Biochemist: Which surface of the target, the KaiC domain of Synechocystis circadian clock protein KaiC3, does this nanobody cover?

Target: IRITSGSEELDRMCGSGFFRDSIILVSGATGTGKTLMVTEFMDGGVANGERCLVFAFEESREQLIRNATGWGVDFKQMEKEGKLKVVCRYPETTNLENHLIMMKDIIQEFKPNRVAVDSLSALERVSTLKSFREFIIGLTSFIKQQEIGGLFTSTTPNLLGGASITDAHISTITDSIILLRYVEMYGEMRRGITVLKMRGSMHDKDIREFSIDHQGMHIGKPFRNVTGILAGT

Starting nanobody: EVQLVESGGGVVQPGRSLRLSCAASGFTISSYLMHWVRQAPGKGLEWIGNIFSDGTTFYNPSLKSLVTISRDDSTNTLYLQMNSLRAEDTAIYYCARGYSTRYYGDYWGKGTLVTVSS

Predicted starting complex, target first:
Amino acid sequence: IRITSGSEELDRMCGSGFFRDSIILVSGATGTGKTLMVTEFMDGGVANGERCLVFAFEESREQLIRNATGWGVDFKQMEKEGKLKVVCRYPETTNLENHLIMMKDIIQEFKPNRVAVDSLSALERVSTLKSFREFIIGLTSFIKQQEIGGLFTSTTPNLLGGASITDAHISTITDSIILLRYVEMYGEMRRGITVLKMRGSMHDKDIREFSIDHQGMHIGKPFRNVTGILAGT
Amino acid sequence: EVQLVESGGGVVQPGRSLRLSCAASGFTISSYLMHWVRQAPGKGLEWIGNIFSDGTTFYNPSLKSLVTISRDDSTNTLYLQMNSLRAEDTAIYYCARGYSTRYYGDYWGKGTLVTVSS
């Protein structure tokens, strides 16, 4: 059973979207489009009659709504209709155990089909490695028990270049890994997207250029004959 | 009951302007994202633009200099202003209530025909 990522092009790269109940990790540096991918994941869910929930630890509710509008998605309308819930929290206000309890309670009350966390990096900054791993295991286990599709973002750019610098346990428990990166070409900074991992399905192995406008993400042609794109990004 | 009724279509000469209306009932138009979409004879749907609940507008880049979307909350009506009309603008024009530029939603009007000819 497949669910849309919110992007037809990305769905094709994944072999017809994500698996229902899967855990998707979206990784990349600040500004590469991670929150856009969250926004499109929510949009695709709502368009298919699903209830969608965002836990935001980086940006205010108003900034998220403004960003979504800029990408062609009306979060305000979705919330008014009860199809979306946006929960914004400062990661420093409590420990990860309490964040997890709060998140589980909200998930149980709202009963979403999709949950996004933007970002895991914000929670990681206020925690020990051990507590962060326990949080991730606890959250992902709970989401899978509830048959929820989960999409988590991370801003740890050095850790995804094919080496398991990211906690190998996190990578092992995720079903799909999407990498967003900047690619320098002829003095210009362009955006690239790669599906690094897709458990149980063939996937596009190219690094593809994408652009962002008021209609969201547009994935185009692969970057051919470009080696070392991942170095330093 | 949600209903959308387009009006203001008809025969118009090339180079002229036309304003279409979409009267909404069963909901407050300013609380929702609204689209204008058109379908030329024998062609698929072409998105013209939208207006978000907060008033922000977006347009199809190929049309952005020729169209303006607005609304009047006191009459619960959506408008499409079209300028410098060309024969290729001949189409049935629809308004729709949706969530995003990629998904137009399930609430559509019946459309109003615009024919651009001399």
């Amino acid at each position: 059973i497949r669910i849309t990522s919110g992007s037809e092009e990305l769905d094709r790269m994944c072999g017809s979207g994500f698996f229902r109940d899967s855990i998707i990790l979206v990784s990349g540096a600040t500004g590469t489009g991670k929150t856009l991918m969250v926004t499109e994941f929510m949009d695709g869910g709502v368009a298919n009659g699903e209830r969608c929930l965002v836990f935001a630890f980086e940006e205010s509710r108003e900034q998220l709504i403004r960003n979504a509008t800029g990408w062609g998605v009306d979060f305000k309308q979705m919330e008014k209709e009860g199809k979306l819930k946006v929960v914004c929290r400062y990661p420093e206000t409590t420990n990860l155990e309490n964040h997890l309890i709060m998140m589980k309670d909200i998930i149980q009350e709202f009963k979403p089909n999709r949950v996004a966390v933007d970002s895991l990096s914000a929670l990681e900054r206020v925690s020990t490695l051990k507590s962060f791993r326990e949080f991730i295991i606890g959250l992902t286990s709970f989401i899978k028990q509830q048959e929820i599709g989960g999409l988590f973002t991370s801003t740890t750019p050095n850790l995804l270049g094919g080496a398991s610098i990211t906690d190998a346990h996190i990578s092992t428990i995720t079903d799909s890994i999407i990498l967003l990166r900047y690619v320098e070409m002829y003095g210009e900074m362009r955006r690239g997207i790669t599906v690094l991992k897709m458990r149980g399905s063939m996937h596009d192995k190219d690094i593809r250029e994408f652009s962002i406008d008021h209609q969201g993400m547009h994935i185009g042609k692969p970057f051919r004959n470009v080696t070392g794109i991942l170095a330093g990004t | 009951e949600v209903q959308l009724v387009e009006s203001g279509g008809g025969v118009v000469q090339p180079g002229r302007s036309l304003r279409l209306s979409c009267a909404a009932s069963g909901f407050t138009i300013s609380s929702y994202l609204m689209h204008w979409v058109r379908q030329a004879p024998g062609k698929g749907l072409e998105w013209i633009g939208n207006i978000f609940s907060d008033g922000t507008t977006f347009y199809n880049p190929s049309l952005k200099s020729l169209v303006t979307i607005s609304r009047d909350d006191s009459t619960n009506t959506l408008y499409l202003q079209m300028n410098s009309l060309r024969a290729e603008d001949t189409a049935i024009y629809y308004c729709a209530r949706g969530y995003s530029t990629r998904y137009y939603g399930d609430y559509w009007g019946k459309g109003t025909l615009v024919t651009v000819s001399s």

Structural biologist: A patch of helices and loops rich in charged residues, including the target's Gly72 to Asp74 loop. Numbering is sequential along each chain. All structures and binding effects here are computed and would need confirming by experiment.

Biochemist: What about histidine in place of the nanobody's Leu33, and lysine in place of Gly98? Both backbones hydrogen-bond to target Gln77, and the leucine rests against target Asp74.

Structural biologist: This mutant is predicted to bind far more weakly. No reliable pose emerges, so crowding near those backbone bonds is only a guess.

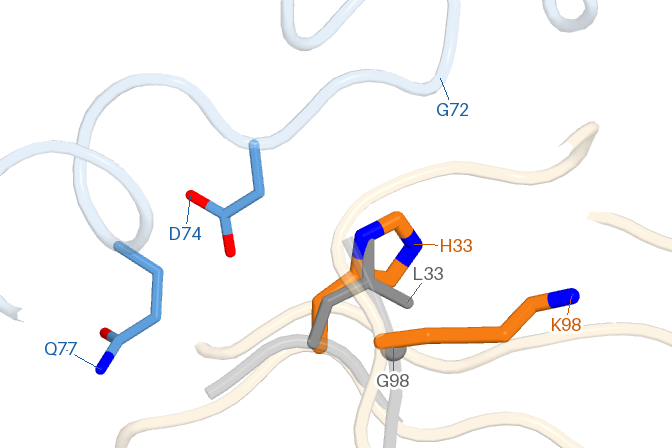
Histidine and lysine in place of Leu33 and Gly98 near target Asp74 and Gln77, with old side chains gray, new ones orange and target residues blue. Each close-up shows one of several predicted models, with close polar atoms joined by dashes; the discussion ignores those that don't recur across predictions.

Biochemist: And glutamate in place of Ser31, with threonine in place of Asp54? The serine hydrogen-bonds to target Lys80, while the aspartate grazes target Thr69.

Structural biologist: The pair is predicted to be neutral. Glu31 forms a salt bridge with target Lys80 and Thr54 meets target Lys76, but these contacts may only repay the cost of displacing water.

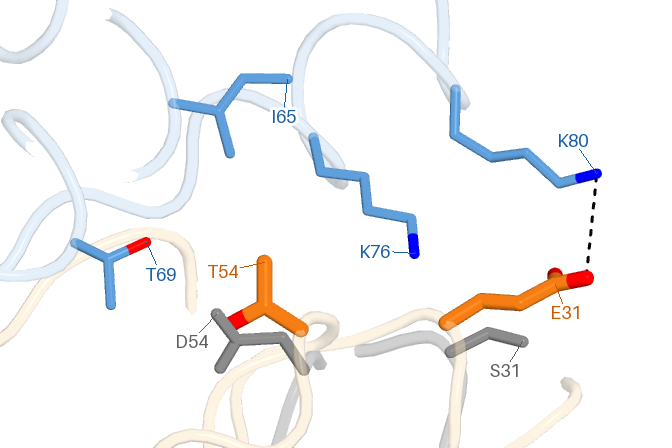
Glutamate and threonine in place of Ser31 and Asp54, with target Thr69, Lys76 and Lys80.

Biochemist: Suppose arginine goes in place of both Phe58 and Ser100, and tryptophan in place of Tyr103? On the target, the phenylalanine touches Gly70 and His214, the serine Asp43 and Val73, and the tyrosine Asp43, Gly44 and Ala47.

Structural biologist: That is predicted to destabilize the complex greatly. The larger side chains may not fit, though the pose is uncertain and no single change can be blamed.

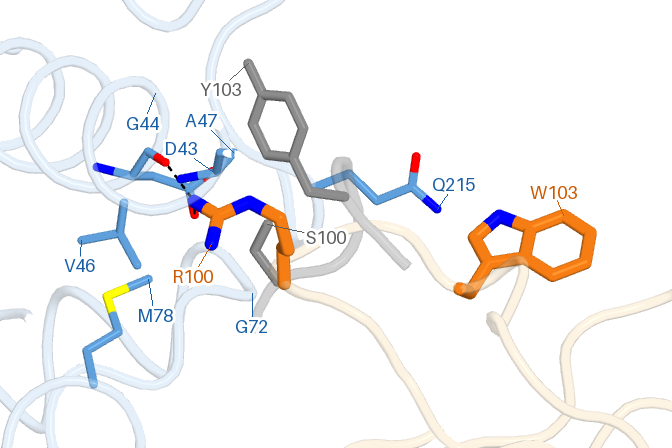
Arginine and tryptophan in place of Ser100 and Tyr103, with target Asp43, Gly44 and Ala47.

Biochemist: How about lysine in place of Phe52, leucine in place of Phe58 and alanine in place of Thr101? Phe52 covers the target's Thr69 and Gly72 to Asp74, Phe58 its Gly70 and His214, and Thr101 its Gly72 and Gln215.

Structural biologist: Binding is predicted to weaken. The new contacts are unclear, but losing two rings plausibly loosens packing over these loops.

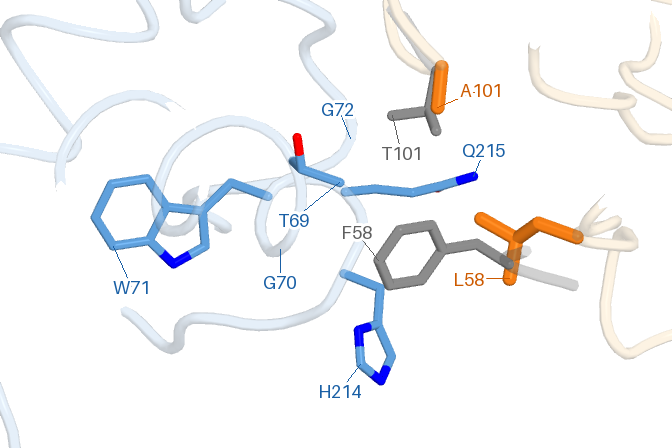
Alanine and leucine in place of Thr101 and Phe58, with target Gly72, His214 and Gln215.

Biochemist: What if lysine in place of Phe52 accompanies threonine in place of Tyr32 and serine in place of Leu33? The tyrosine lies against target Gln77 and Glu81, and the other two against target Asp74.

Structural biologist: They are predicted to be strongly deleterious, with no dependable pose. Together they may strip away too much nonpolar surface.

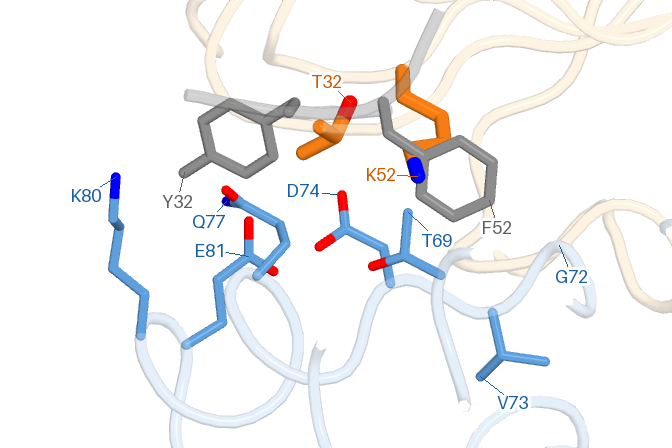
Lysine and threonine in place of Phe52 and Tyr32, with target Asp74, Gln77 and Glu81.

Biochemist: What of aspartate in place of Ser31, beside target Lys80, plus isoleucine in place of Tyr104, which has no lasting target contact?

Structural biologist: This mutant is predicted to bind more tightly and becomes the template for further changes. Asp31 makes a salt bridge with target Lys80, and nanobody Tyr103 gains a hydrogen bond to the target's Gly6 backbone. The neutral glutamate mutant also had that bridge, so Ile104, though off the interface, may contribute.

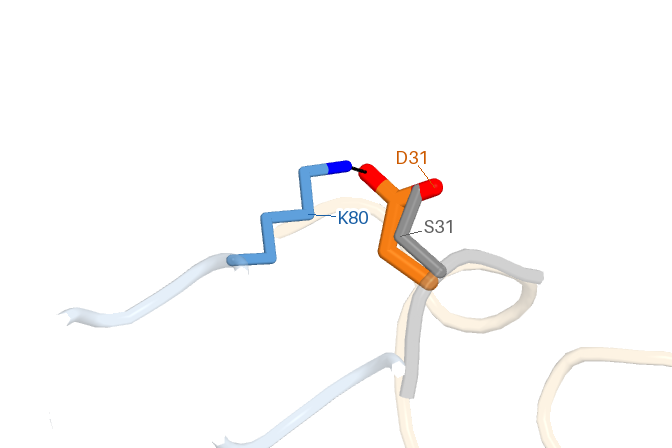
Aspartate in place of Ser31, with target Lys80.

Biochemist: Next, isoleucine in place of Met34, histidine in place of Phe58 and proline in place of Ile104? Only the phenylalanine consistently touches the target, at His214.

Structural biologist: These are predicted to strengthen binding, and all three enter the template. His58 contacts target Gly70 and His214, while nanobody Tyr99 stops packing against target Lys83. Those shifts don't explain the gain.

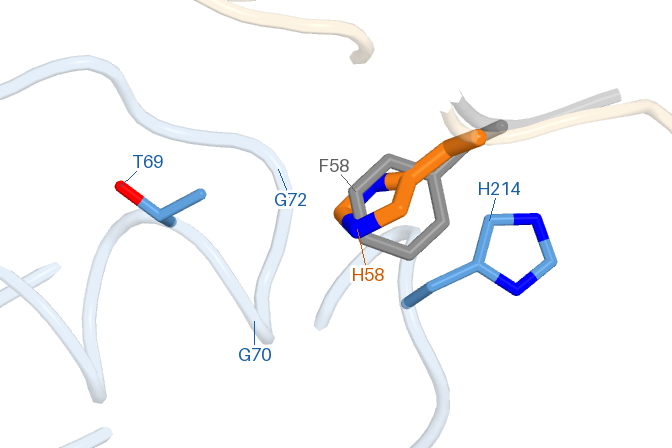
Histidine in place of Phe58, with target Gly70 and His214.

Biochemist: And methionine in place of Ile34, isoleucine in place of Thr57 and phenylalanine in place of His58? Just the histidine engages the target, at Gly70 and His214.

Structural biologist: Predicted binding is about the same, so the template stays. Phe58 also reaches target Thr69, but nanobody Leu33 and Ser53 lose backbone hydrogen bonds, so gains and losses may cancel.

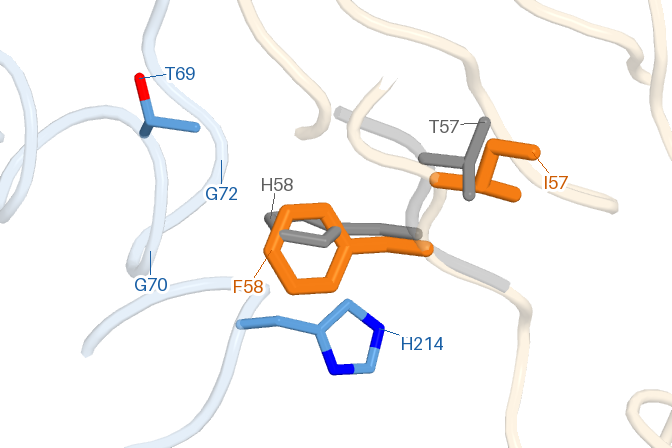
Phenylalanine and isoleucine in place of His58 and Thr57, with target Thr69, Gly70 and His214.

Biochemist: What does leucine in place of Phe52 do alone? That ring spans target Thr69, Gly72, Val73 and Asp74.

Structural biologist: It is predicted to stabilize the complex, and is kept. Leucine retains all those contacts except Val73, and nanobody His58 gains a hydrogen bond to the target's Thr69 backbone. A smaller, still hydrophobic side chain may let its neighbors settle closer.

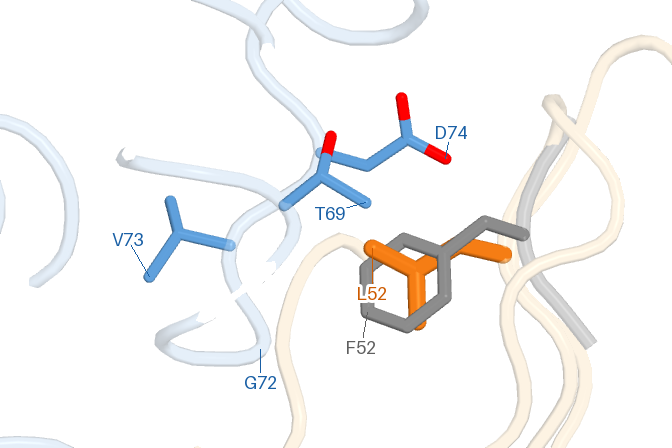
Leucine in place of Phe52, with target Thr69 and Gly72 to Asp74.

Biochemist: Now serine in place of Asp54, phenylalanine in place of His58 and isoleucine in place of Pro104? The aspartate brushes target Thr69, the histidine contacts target Thr69, Gly70 and His214, and the proline has no regular partner.

Structural biologist: The combination is predicted to be beneficial and becomes the template. Phe58 lies over target Gly70, Gly72 and His214, although hydrogen bonds to target Thr69 and His214 disappear. Glycines leave backbone exposed, which might suit a flat ring, but histidine also featured in an improved mutant, so the cause is unresolved.

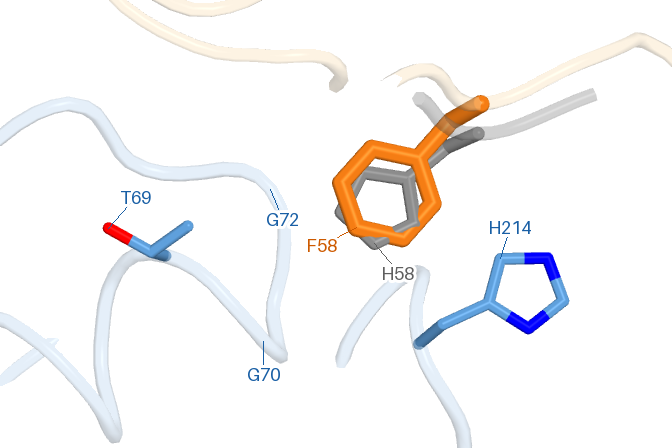
Phenylalanine in place of His58, with target Gly70, Gly72 and His214.

Biochemist: How does asparagine in place of Tyr99 fare? The tyrosine nestles among target Val46, Gln77, Met78 and Glu81, and its backbone bonds to that of target Asp74.

Structural biologist: It is predicted to be neutral and isn't adopted. Asparagine keeps the backbone bond, contact with target Met78 and a hydrogen bond to target Glu81, which may matter more than the ring.

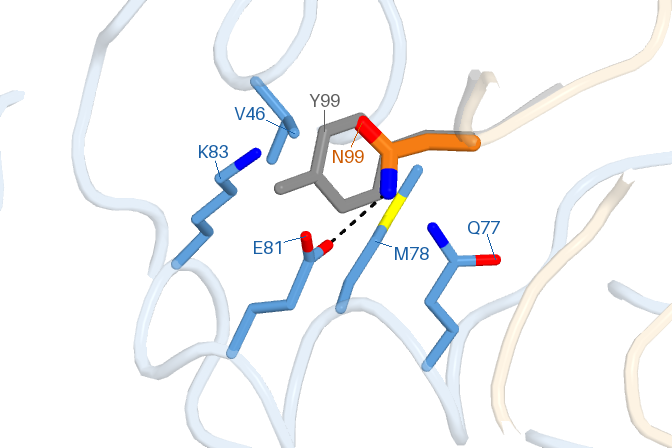
Asparagine in place of Tyr99, with target Val46, Met78 and Glu81.

Biochemist: And isoleucine in place of Thr57 by itself? The threonine makes no persistent target contact.

Structural biologist: Predicted binding is essentially unchanged, and threonine stays. Isoleucine finds no partner either, which probably explains it.

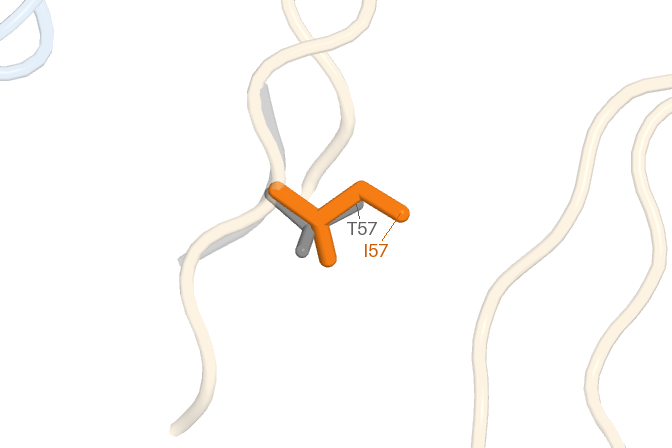
Isoleucine in place of Thr57, with no target residue near enough to draw.

Biochemist: What about aspartate in place of Leu33, which touches target Asp74 and Gln77?

Structural biologist: That is predicted to weaken binding sharply, so leucine remains. There is no trustworthy pose, but the change probably trades packing for charge repulsion with target Asp74.

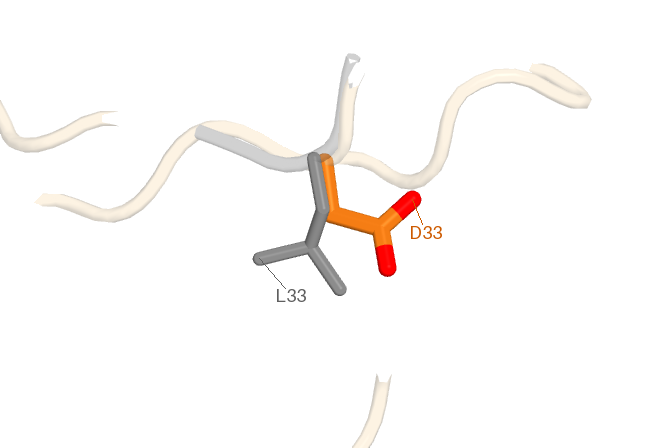
Aspartate in place of Leu33, with the old binder overlaid on the new pose and no target residue near enough to draw.

Biochemist: And tyrosine in place of Ser53, with glycine in place of Tyr103? The serine hydrogen-bonds to target Asp74, while Tyr103 contacts target Gly6, Asp43, Gly44 and Ala47.

Structural biologist: This mutant is predicted to bind much more weakly and is dropped. Its placement is uncertain, and added bulk at 53, lost packing at 103, or both could be responsible.

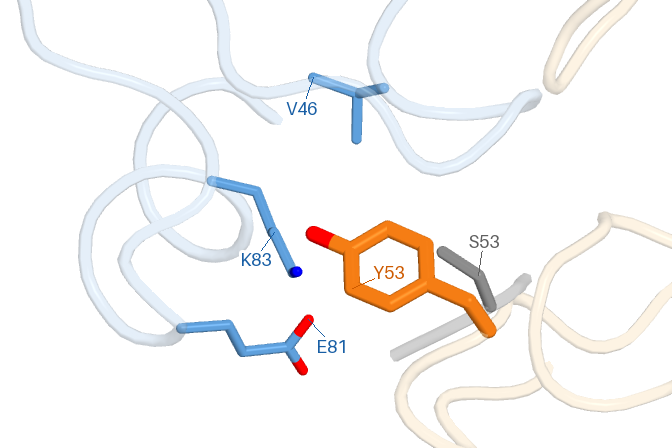
Tyrosine in place of Ser53, with the old binder overlaid on the new pose, and target Val46, Glu81 and Lys83.

Biochemist: Which design is best overall?

Structural biologist: The template carrying Asp31, Ile34, Leu52, Ser54 and Ile104, predicted to bind far more tightly than the starting nanobody: EVQLVESGGGVVQPGRSLRLSCAASGFTISDYLIHWVRQAPGKGLEWIGNILSSGTTFYNPSLKSLVTISRDDSTNTLYLQMNSLRAEDTAIYYCARGYSTRYIGDYWGKGTLVTVSS

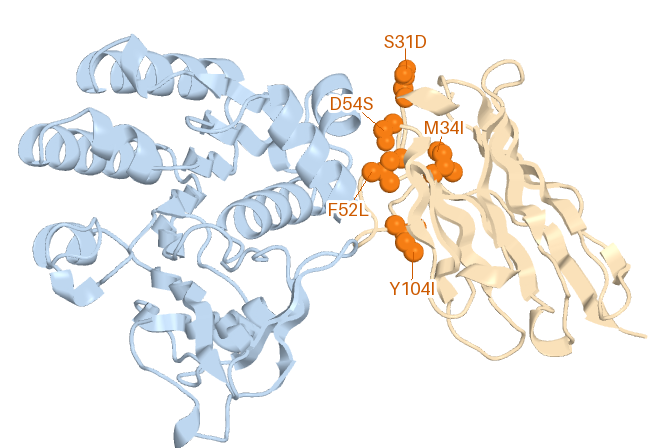
The final complex, with the target pale blue, the nanobody pale orange and side chains differing from the start as orange spheres.

Biochemist: So what does this target want from a binder?

Structural biologist: The predictions favor leucines at nanobody positions 33 and 52 against target Asp74, each supported by a single change. Less directly, they favor aspartate at 31 facing target Lys80, serine at 53 bonding to target Asp74, a ring at 58 near target His214, and tyrosine at 103 against the target's Asp43 helix.

The modelled interface also uses nanobody Ser100 and Arg102 to engage target Asp43 and Glu40, plus backbone hydrogen bonds from nanobody positions 98, 99 and 101. Position 99 tolerates asparagine, and 57 isoleucine. The predictions argue against negative charge at 33 and, from combined changes only, against lysine at 52 or bulky side chains at 53, 98 and 100.